# Substitutions in a nanobody against a Panagrolaimus chromo domain-containing protein

Target, a chromo domain-containing protein from Panagrolaimus: MVNVQIISSIIFDKIVFYEVVNDRGEKFLAEEKEIHPASLVRRYRKAHPNPVKAWEVEEIININLDDAMVHVKWKPSPPGPGKPIKNWENSWIYFGNLYCPKLIERFQRRCRPEVADEIEEMKERLGHVGLTRGQADDRS

Starting nanobody, numbered sequentially along its chain: EVQLVESGGGLVQAGGSLRLFCAASGFDFSSYNMAWLRQAPGKRREWVALILYNGLTAYADSVKDRFTISRDNAKNTVSLQMNSLKPEDTAIYFCARFDSPSNLLWGQGTQVTVSS

A model of the two together, with the target as the first chain:
């Protein structure tokens, strides 16, 4: 098994792709199932809870509870190295691929209590409760 | 003014090869991730191949080792070399540009038909 290091991730068509580098310095783009050991991906996700790290979420606009899709506003960012900062169009992202506990909590405070409770139940169902994926942000 | 124009589709026998081209204009092509997707009759659109602005590539399992995506930043083109074509590769093929993590801009597509 070749030793690899995950250096970034992107999301495309609801699939997360990882940029990996091997011990020869060669870079590859791989899906989770192609990365061994699986613990490597788990550790990376704990440290980087948003797989769209190149586009950071600025705000949660809405959550569709029927399909667990989250309408997000992106922080402005350049489309590539050395390019001017661009405002990105808002997007719908699957809740399970998005980890923004403070922003989600802020959105819940703006909701009616019954809606906020449904969001909390969705967090429990999708494994976000009491634990933040990559909450190991103090993960010493 | 942003345009993606696909070409190179056609009718080909199973086992044959075809090269698709995507001409891009109206934006800073070298800074964008690009992809090929396809849609067969009665099927959902599926991704085929992805190429990042830095040249890294990925392929759907169904096309690995048969298809090769490439880009030419000097000519603002993305290509898809398709070898060992199968009838199940029959579809409209779309070139796409990433506009955000979940949004793509794509062209009108080019038809590929693989006869048995």
């Amino acid at each position: 098994m070749v030793n690899v290091q995950i250096i970034s991730s992107i999301i495309f068509d609801k699939i997360v792709f990882y940029e990996v580098v091997n011990d020869r310095g060669e870079k590859f783009l791989a899906e989770e199932k192609e990365i061994h050991p699986a613990s490597l991906v788990r550790r990376y996700r704990k440290a980087h809870p948003n797989p769209v790290k190149a586009w950071e979420v600025e705000e949660i606009i809405n959550i569709n509870l029927d399909d667990a899709m989250v309408h997000v506003k992106w922080k402005p960012s350049p489309p590539g190295p050395g390019k001017p900062i661009k405002n990105w169009e808002n997007s719908w992202i699957y809740f399970g691929n998005l980890y923004c506990p403070k922003l989600i909590e802020r959105f819940q405070r703006r909701c009616r209590p019954e809606v906020a409770d449904e969001i909390e139940e969705m967090k429990e169902r999708l494994g976000h409760v009491g634990l933040t994926r990559g909450q190991a942000d103090d993960r010493s | 003014e942003v345009q993606l124009v696909e070409s190179g589709g056609g009718l080909v026998q199973a086992g044959g090869s075809l090269r698709l081209f995507c001409a891009a204009s109206g934006f800073d092509f070298s800074s964008y991730n690009m992809a090929w997707l396809r849609q067969a009759p009665g099927k959902r659109r599926e991704w085929v191949a992805l190429i990042l602005y830095n040249g890294l590539t990925a392929y759907a399992d169904s096309v690995k080792d048969r298809f090769t995506i490439s880009r030419d930043n000097a000519k603002n083109t993305v290509s898809l070399q398709m070898n060992s074509l199968k009838p199940e590769d029959t579809a409209i093929y779309f070139c796409a540009r990433f506009d955000s993590p979940s949004n793509l801009l794509w062209g009108q597509g080019t038809q590929v038909t693989v006869s048995s």

All structures and binding outcomes described here are computational predictions rather than measurements.

## 1. Positions 53 and 101

The binder changes are tyrosine 53 to lysine in CDR2 and proline 101 to glycine in CDR3. Tyr53 grazes target Pro81, while Pro101 rests on target Trp55 and Trp74. Predicted binding is flat relative to the parent sequence (the best design so far), which is retained. Neither new residue holds a steady contact, but the pose shifts and binder Leu52 reaches target Ile10, perhaps offsetting the lost packing.

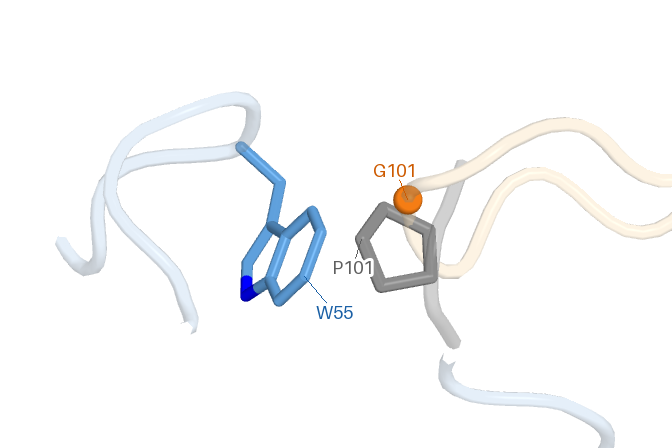
Proline 101 to glycine near target Trp55, with the old binder overlaid on the new pose (old side chain gray, new orange, target blue). Only one of the repeated predictions is pictured each time, with dashes for its possible hydrogen bonds; a bond that most other predictions lack is treated as absent in the text.

## 2. Positions 35, 56, 99 and 101

This mutant combines alanine 35 to valine (CDR1), leucine 56 to phenylalanine (CDR2), and aspartate 99 to serine and proline 101 to isoleucine (CDR3). On the target, Ala35 contacts Phe12, Leu56 contacts Glu19 and Lys27, Asp99 brushes Trp88, and Pro101 meets Trp55 and Trp74. The mutant is predicted to perform worse than the parent sequence and is dropped. No reliable pose emerges. Bulkier side chains may crowd the interface, but no single substitution can be blamed.

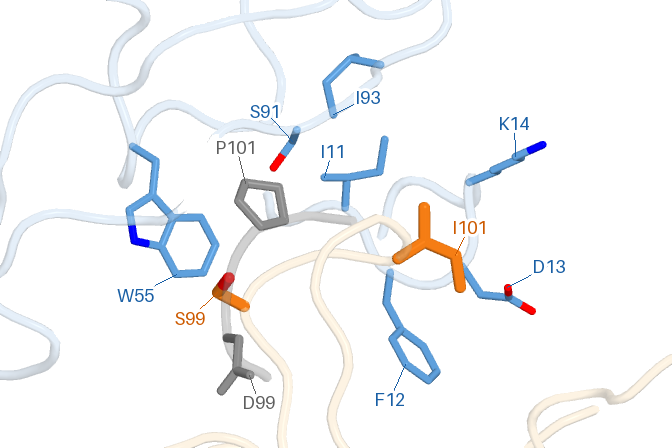
Proline 101 to isoleucine and aspartate 99 to serine, overlaid on the parent pose near target Phe12, Trp55 and Ser91.

## 3. Positions 50, 53, 98 and 104

The substitutions are leucine 50 to aspartate and tyrosine 53 to arginine in CDR2, with phenylalanine 98 to proline and leucine 104 to phenylalanine in CDR3. Leu50, Phe98 and Leu104 all contact target Phe12; Leu50 also meets target Phe17 and Leu29, and Tyr53 grazes target Pro81. With these changes, predicted affinity decreases, so the parent sequence stands. The complex cannot be modelled confidently. Burying a carboxylate against hydrophobic residues is plausibly costly, as is losing the aromatic ring at 98.

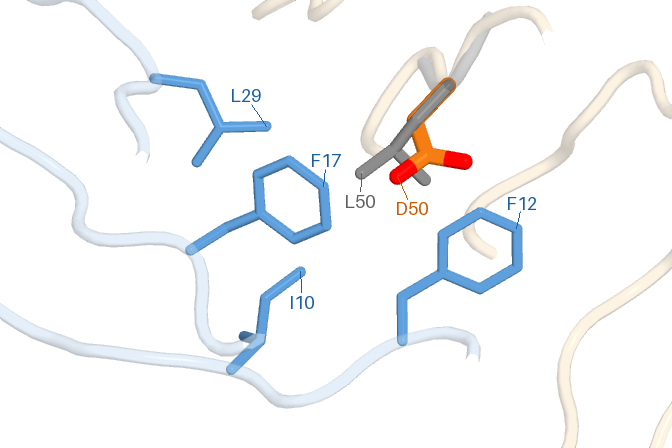
Leucine 50 to aspartate, overlaid on the parent pose beside target Ile10, Phe12, Phe17 and Leu29.

## 4. Positions 31 and 57

Serine 31 to aspartate in CDR1 accompanies threonine 57 to arginine in CDR2. Ser31 lies loosely against target Pro79, Gly80 and Lys83, and Thr57 skims target Leu29. The mutant is predicted to be a better binder and becomes the parent sequence. Asp31 forms a salt bridge with target Lys83 and packs against target Pro79 and Lys86, while binder Leu52 and Tyr53 also gain packing. Arg57 stays peripheral, so an acid complementing the lysine-bearing loop is the likelier explanation.

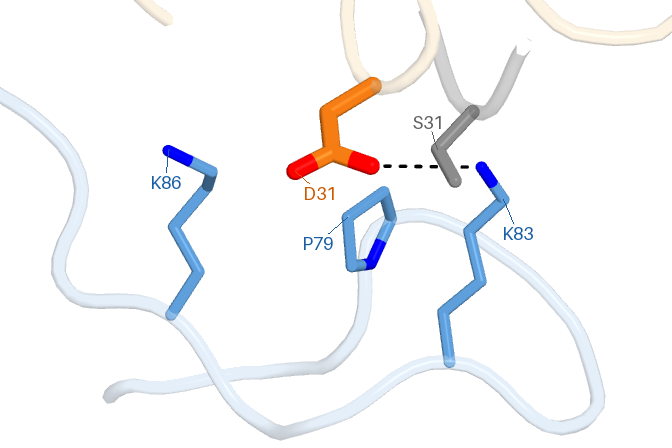
Serine 31 to aspartate beside target Pro79, Lys83 and Lys86.

## 5. Positions 57 and 98

This mutant carries arginine 57 to methionine and phenylalanine 98 to tryptophan. Arg57 skims target Leu29, and Phe98 contacts target Phe12. In modelled binding, it is superior to the parent sequence, which it replaces. Trp98 spans target Ile10 and Phe12, and binder Asp99 settles against target Trp88. Met57 makes little contact, suggesting that the gain comes from the larger ring covering more hydrophobic surface.

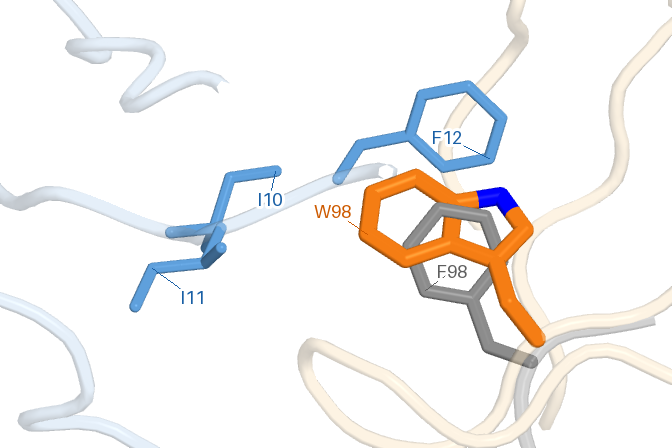
Phenylalanine 98 to tryptophan beside target Ile10, Ile11 and Phe12.

## 6. Positions 53 and 58

In CDR2, tyrosine 53 to leucine is paired with alanine 58 to arginine. Tyr53 covers target Pro79, Gly80 and Pro81; Ala58 contacts target Phe17 and Leu29. In short, no change in binding is predicted, and the parent sequence stays. Leu53 keeps only Pro79. Arg58 preserves the packing, hydrogen-bonds to the Leu29 backbone and forms salt bridges with target Glu31 and Glu34. However, binder Asp61 and Lys64 lose their bridges to target Lys33 and Glu34, so gains and losses may cancel.

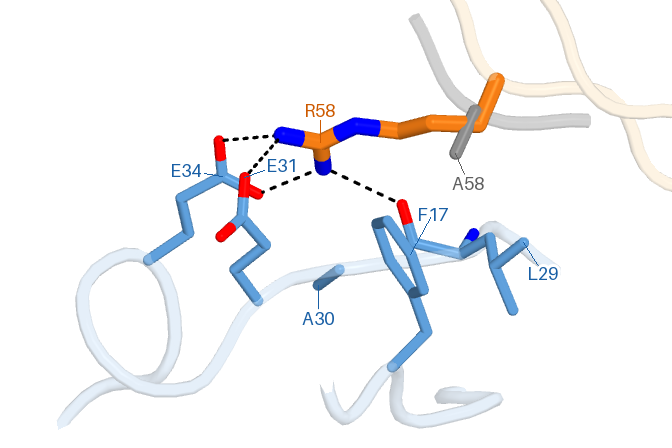
Alanine 58 to arginine among target Phe17, Leu29, Glu31 and Glu34.

## 7. Positions 31, 98, 99 and 100

The substitutions are aspartate 31 to serine, tryptophan 98 to arginine, aspartate 99 to glycine and serine 100 to phenylalanine. On the target, Asp31 pairs with Lys83 and Lys86, Trp98 covers Ile10 and Phe12, Asp99 meets Trp88, and Ser100 contacts Trp55 and hydrogen-bonds to Ser91. Predicted binding is sharply down against the parent sequence, and the mutant is discarded. No dependable pose results. Removing salt bridges while placing a charge on the hydrophobic patch could explain this.

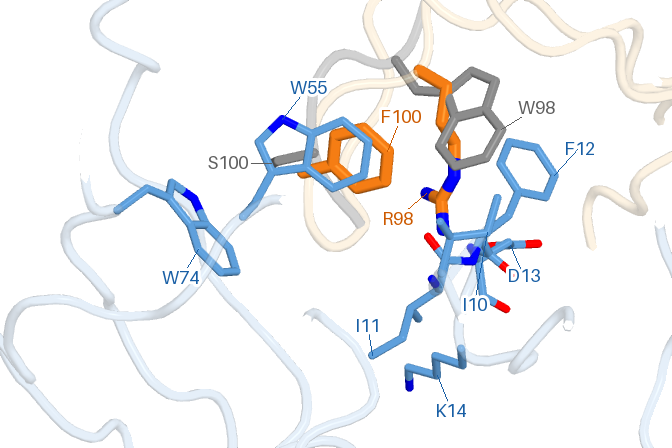
Serine 100 to phenylalanine and tryptophan 98 to arginine, overlaid on the parent pose near target Ile10, Phe12, Trp55 and Trp74.

## 8. Positions 100 and 104

CDR3 receives serine 100 to aspartate and leucine 104 to aspartate. Ser100 engages target Trp55 and Ser91, while Leu104 contacts target Phe12. The mutant is expected to bind less well than the parent sequence and is not kept. Asp100 only brushes target Trp55, Trp88 and Glu89, Asp104 has no stable partner, and CDR1 loses contacts with target Lys83 and Lys86. Carboxylates probably suit this aromatic surface poorly, especially near a glutamate.

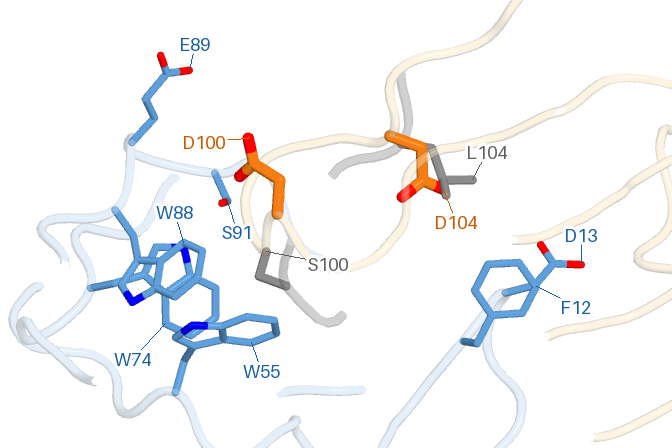
Serine 100 to aspartate and leucine 104 to aspartate near target Phe12, Trp55, Trp88 and Glu89.

## 9. Positions 58 and 100

Alanine 58 to threonine is combined with serine 100 to aspartate. Ala58 contacts target Phe17 and Leu29, and Ser100 engages target Trp55 and Ser91. Affinity is predicted to fall steeply, leaving the parent sequence in place. The mutant has no trustworthy pose. Because mutant 8 retains a pose with Asp100, Thr58 may add a penalty. Arginine fits at 58, so branching near the backbone is a likelier problem than size.

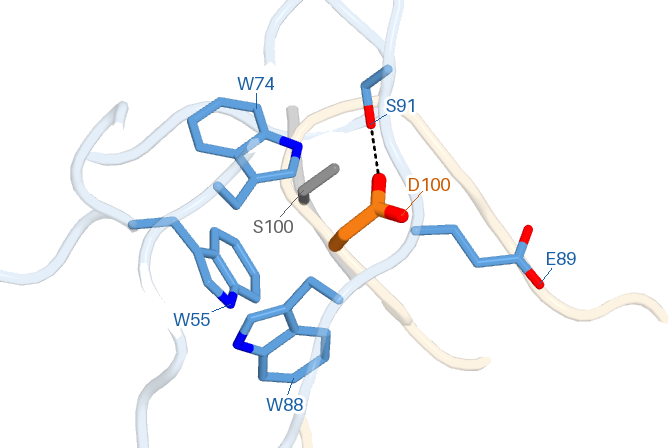
Serine 100 to aspartate near target Trp55, Trp88, Glu89 and Ser91.

## 10. Positions 30, 32, 50 and 98

Serine 30 to threonine and tyrosine 32 to aspartate in CDR1 join leucine 50 to isoleucine and tryptophan 98 to phenylalanine. On the target, Ser30 hydrogen-bonds to Lys83, Tyr32 engages Lys86 and Trp88, Leu50 contacts Phe12 and Phe17, and Trp98 covers Ile10 and Phe12. The prediction is a worse binder than the parent sequence, which is kept. Ile50 and Phe98 preserve their packing, but Thr30 disengages, Asp32 hardly reaches Lys86, and binder Asp31 loses its bridge to that lysine. A loosened CDR1 seems the likeliest cause.

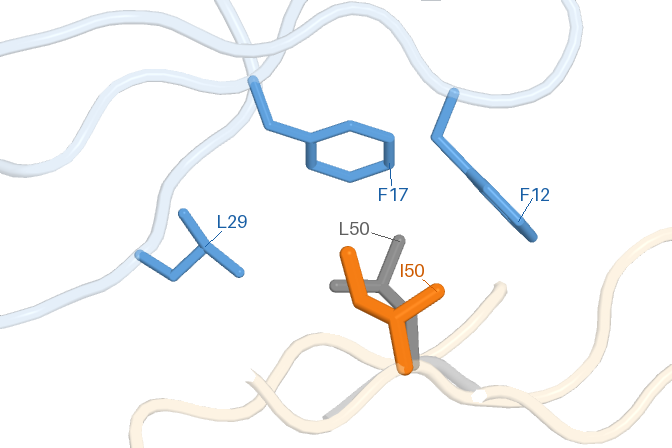
Leucine 50 to isoleucine against target Phe12, Phe17 and Leu29.

## 11. Positions 99 and 100

The substitutions are aspartate 99 to glycine and serine 100 to glycine. Asp99 rests on target Trp88, and Ser100 engages target Trp55 and Ser91. In predicted binding, the mutant surpasses the parent sequence and takes its place. Both glycines only skim Trp55 and Trp88. Binder Asp28 gains a salt bridge to target Lys86, and binder Asp31 and Tyr53 add packing, although Ser30 loses a backbone hydrogen bond to target Lys83. A slimmer, more flexible CDR3 may let the neighbouring loops seat better.

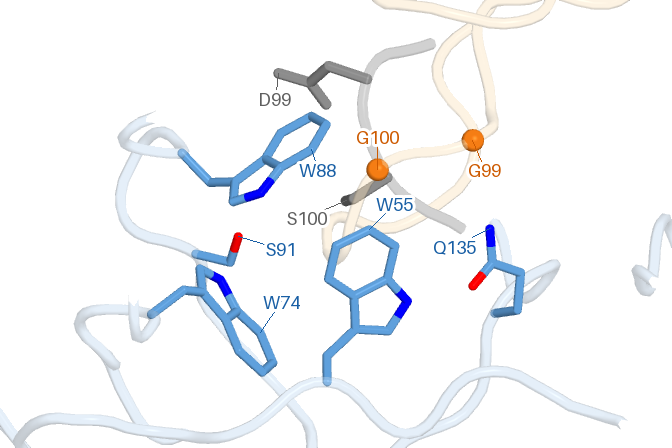
Serine 100 to glycine and aspartate 99 to glycine near target Trp55, Trp88 and Ser91.

## 12. Positions 31 and 101

This mutant pairs aspartate 31 to serine with proline 101 to glycine. Asp31 bridges target Lys83 and Lys86, and Pro101 nestles among target Trp55, Trp74 and Trp88. In brief, much weaker binding is predicted, and the parent sequence stays. No convincing pose is found. Gly101 is tolerated alongside Ser31 in mutant 1, so context appears to matter: here it creates a run of three glycines that may leave CDR3 too mobile, just as the salt bridges disappear.

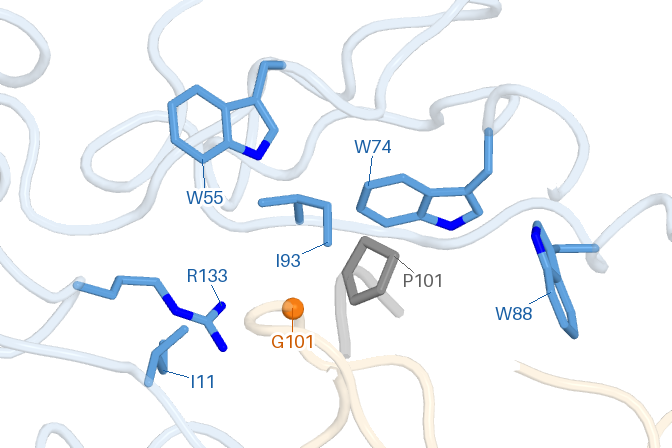
Proline 101 to glycine near target Trp55, Trp74 and Trp88.

## 13. Positions 26 and 28

In CDR1, glycine 26 to tyrosine accompanies aspartate 28 to tyrosine. Gly26 grazes target Glu89, and Asp28 forms a salt bridge with target Lys86. Computed binding is far below that of the parent sequence, and the mutant is rejected. Tyr26 remains marginal, Tyr28 merely leans on Lys86, and binder Arg97 gains a bridge to Glu89. Losing the acid, or a glycine that shapes the loop, may matter, but the contacts alone do not explain so large a drop.

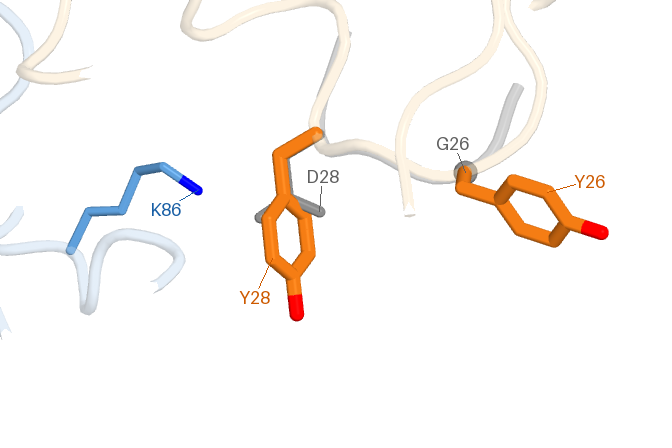
Aspartate 28 to tyrosine and glycine 26 to tyrosine, shown with target Lys86.

## 14. Positions 32 and 100

The substitutions are tyrosine 32 to valine and glycine 100 to serine. Tyr32 contacts target Lys86 and Trp88, while Gly100 skims target Trp55 and Trp88. The mutant is predicted to perform far worse than the parent sequence and is set aside. The pose shifts: Ser100 meets both tryptophans and hydrogen-bonds to the Trp55 backbone, but Val32 disengages and binder Leu104 leaves target Phe12. Since earlier parents accommodate Ser100, the missing tyrosine ring is the stronger suspect.

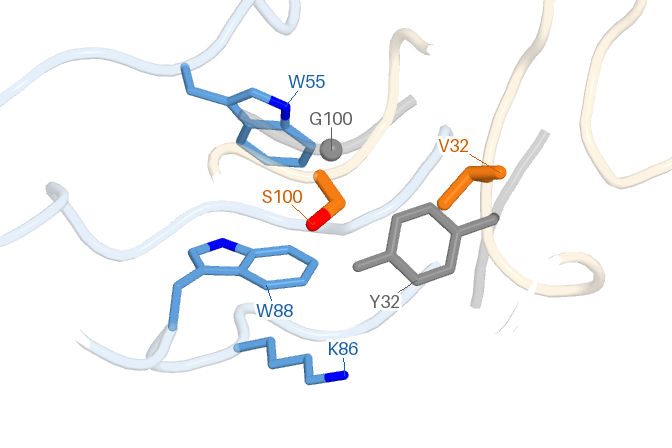
Glycine 100 to serine and tyrosine 32 to valine near target Trp55, Lys86 and Trp88.

## 15. Positions 99 and 101

CDR3 receives glycine 99 to arginine and proline 101 to arginine. Gly99 skims target Trp55 and Trp88, and Pro101 packs against both and against target Trp74. With these substitutions, affinity is expected to decrease greatly, so the parent sequence remains. No pose is reliably predicted. Two long, cationic side chains probably fit poorly in this tryptophan-lined site near target Lys86.

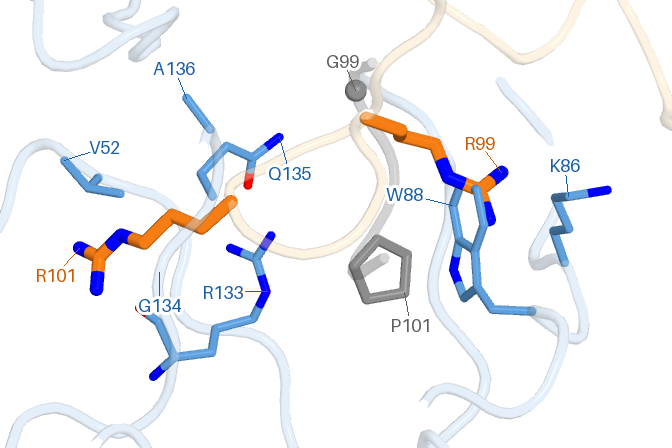
Proline 101 to arginine and glycine 99 to arginine, overlaid on the parent pose near target Lys86, Trp88 and Arg133.

## 16. Positions 50, 53, 57 and 102

Leucine 50 to valine, tyrosine 53 to isoleucine and methionine 57 to arginine in CDR2 join serine 102 to glycine in CDR3. On the target, Leu50 contacts Phe12 and Phe17, Tyr53 contacts Gly80 and Lys83, Met57 skims Leu29, and Ser102 brushes Glu89 and Ser91. The mutant is predicted to bind better than the parent sequence and is adopted. Val50 keeps both phenylalanines, Ile53 rests on target Pro79, and Arg57 and Gly102 stay peripheral. Binder Trp98 reaches target Ile11, while Asp31 loses its bridge to target Lys83. Closer hydrophobic packing may be responsible, but no substitution is isolated.

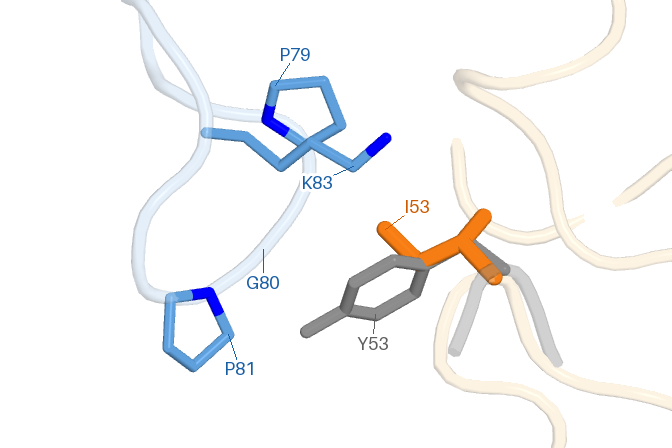
Tyrosine 53 to isoleucine beside target Pro79, Gly80, Pro81 and Lys83.

## The best design and the target's preferences

Mutant 16 is the best overall, with a confidently modelled interface and far stronger predicted binding than the starting nanobody. It differs from the start by Asp31, Val50, Ile53, Arg57, Trp98, Gly99, Gly100 and Gly102.

Final sequence: EVQLVESGGGLVQAGGSLRLFCAASGFDFSDYNMAWLRQAPGKRREWVAVILINGLRAYADSVKDRFTISRDNAKNTVSLQMNSLKPEDTAIYFCARWGGPGNLLWGQGTQVTVSS

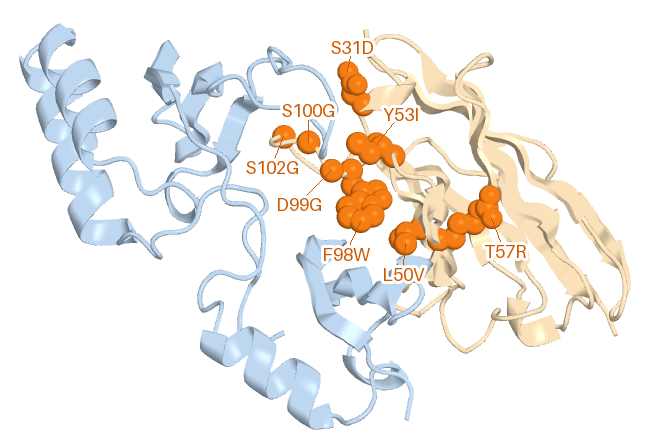
The final complex, with the target pale blue, the binder pale orange and side chains that differ from the start as orange spheres.

The predictions favor hydrophobic coverage of the target strands bearing Ile10, Phe12, Phe17 and Leu29. Binder Ala35, Leu37, Trp47 and Leu104 surround Phe12, together with an aliphatic residue at 50 and a large aromatic at 98, while Leu52, Leu56 and Ala58 cover Leu29. Target Trp55, Trp74 and Trp88 appear to suit a proline at binder position 101, preceded by glycines. Near target Lys83 and Lys86, the favored binder residues are acids at 28 and 31 and a tyrosine at 32. Framework Asp61 and Lys64 pair with target Lys33 and Glu34, whereas binder positions 53 and 57 accept varied side chains.

Although these inferences rest on combined substitutions, the predictions argue against charges at binder positions 50, 98 and 104, bulky or charged replacements at 99 to 101, and removal of the CDR1 acids or Tyr32.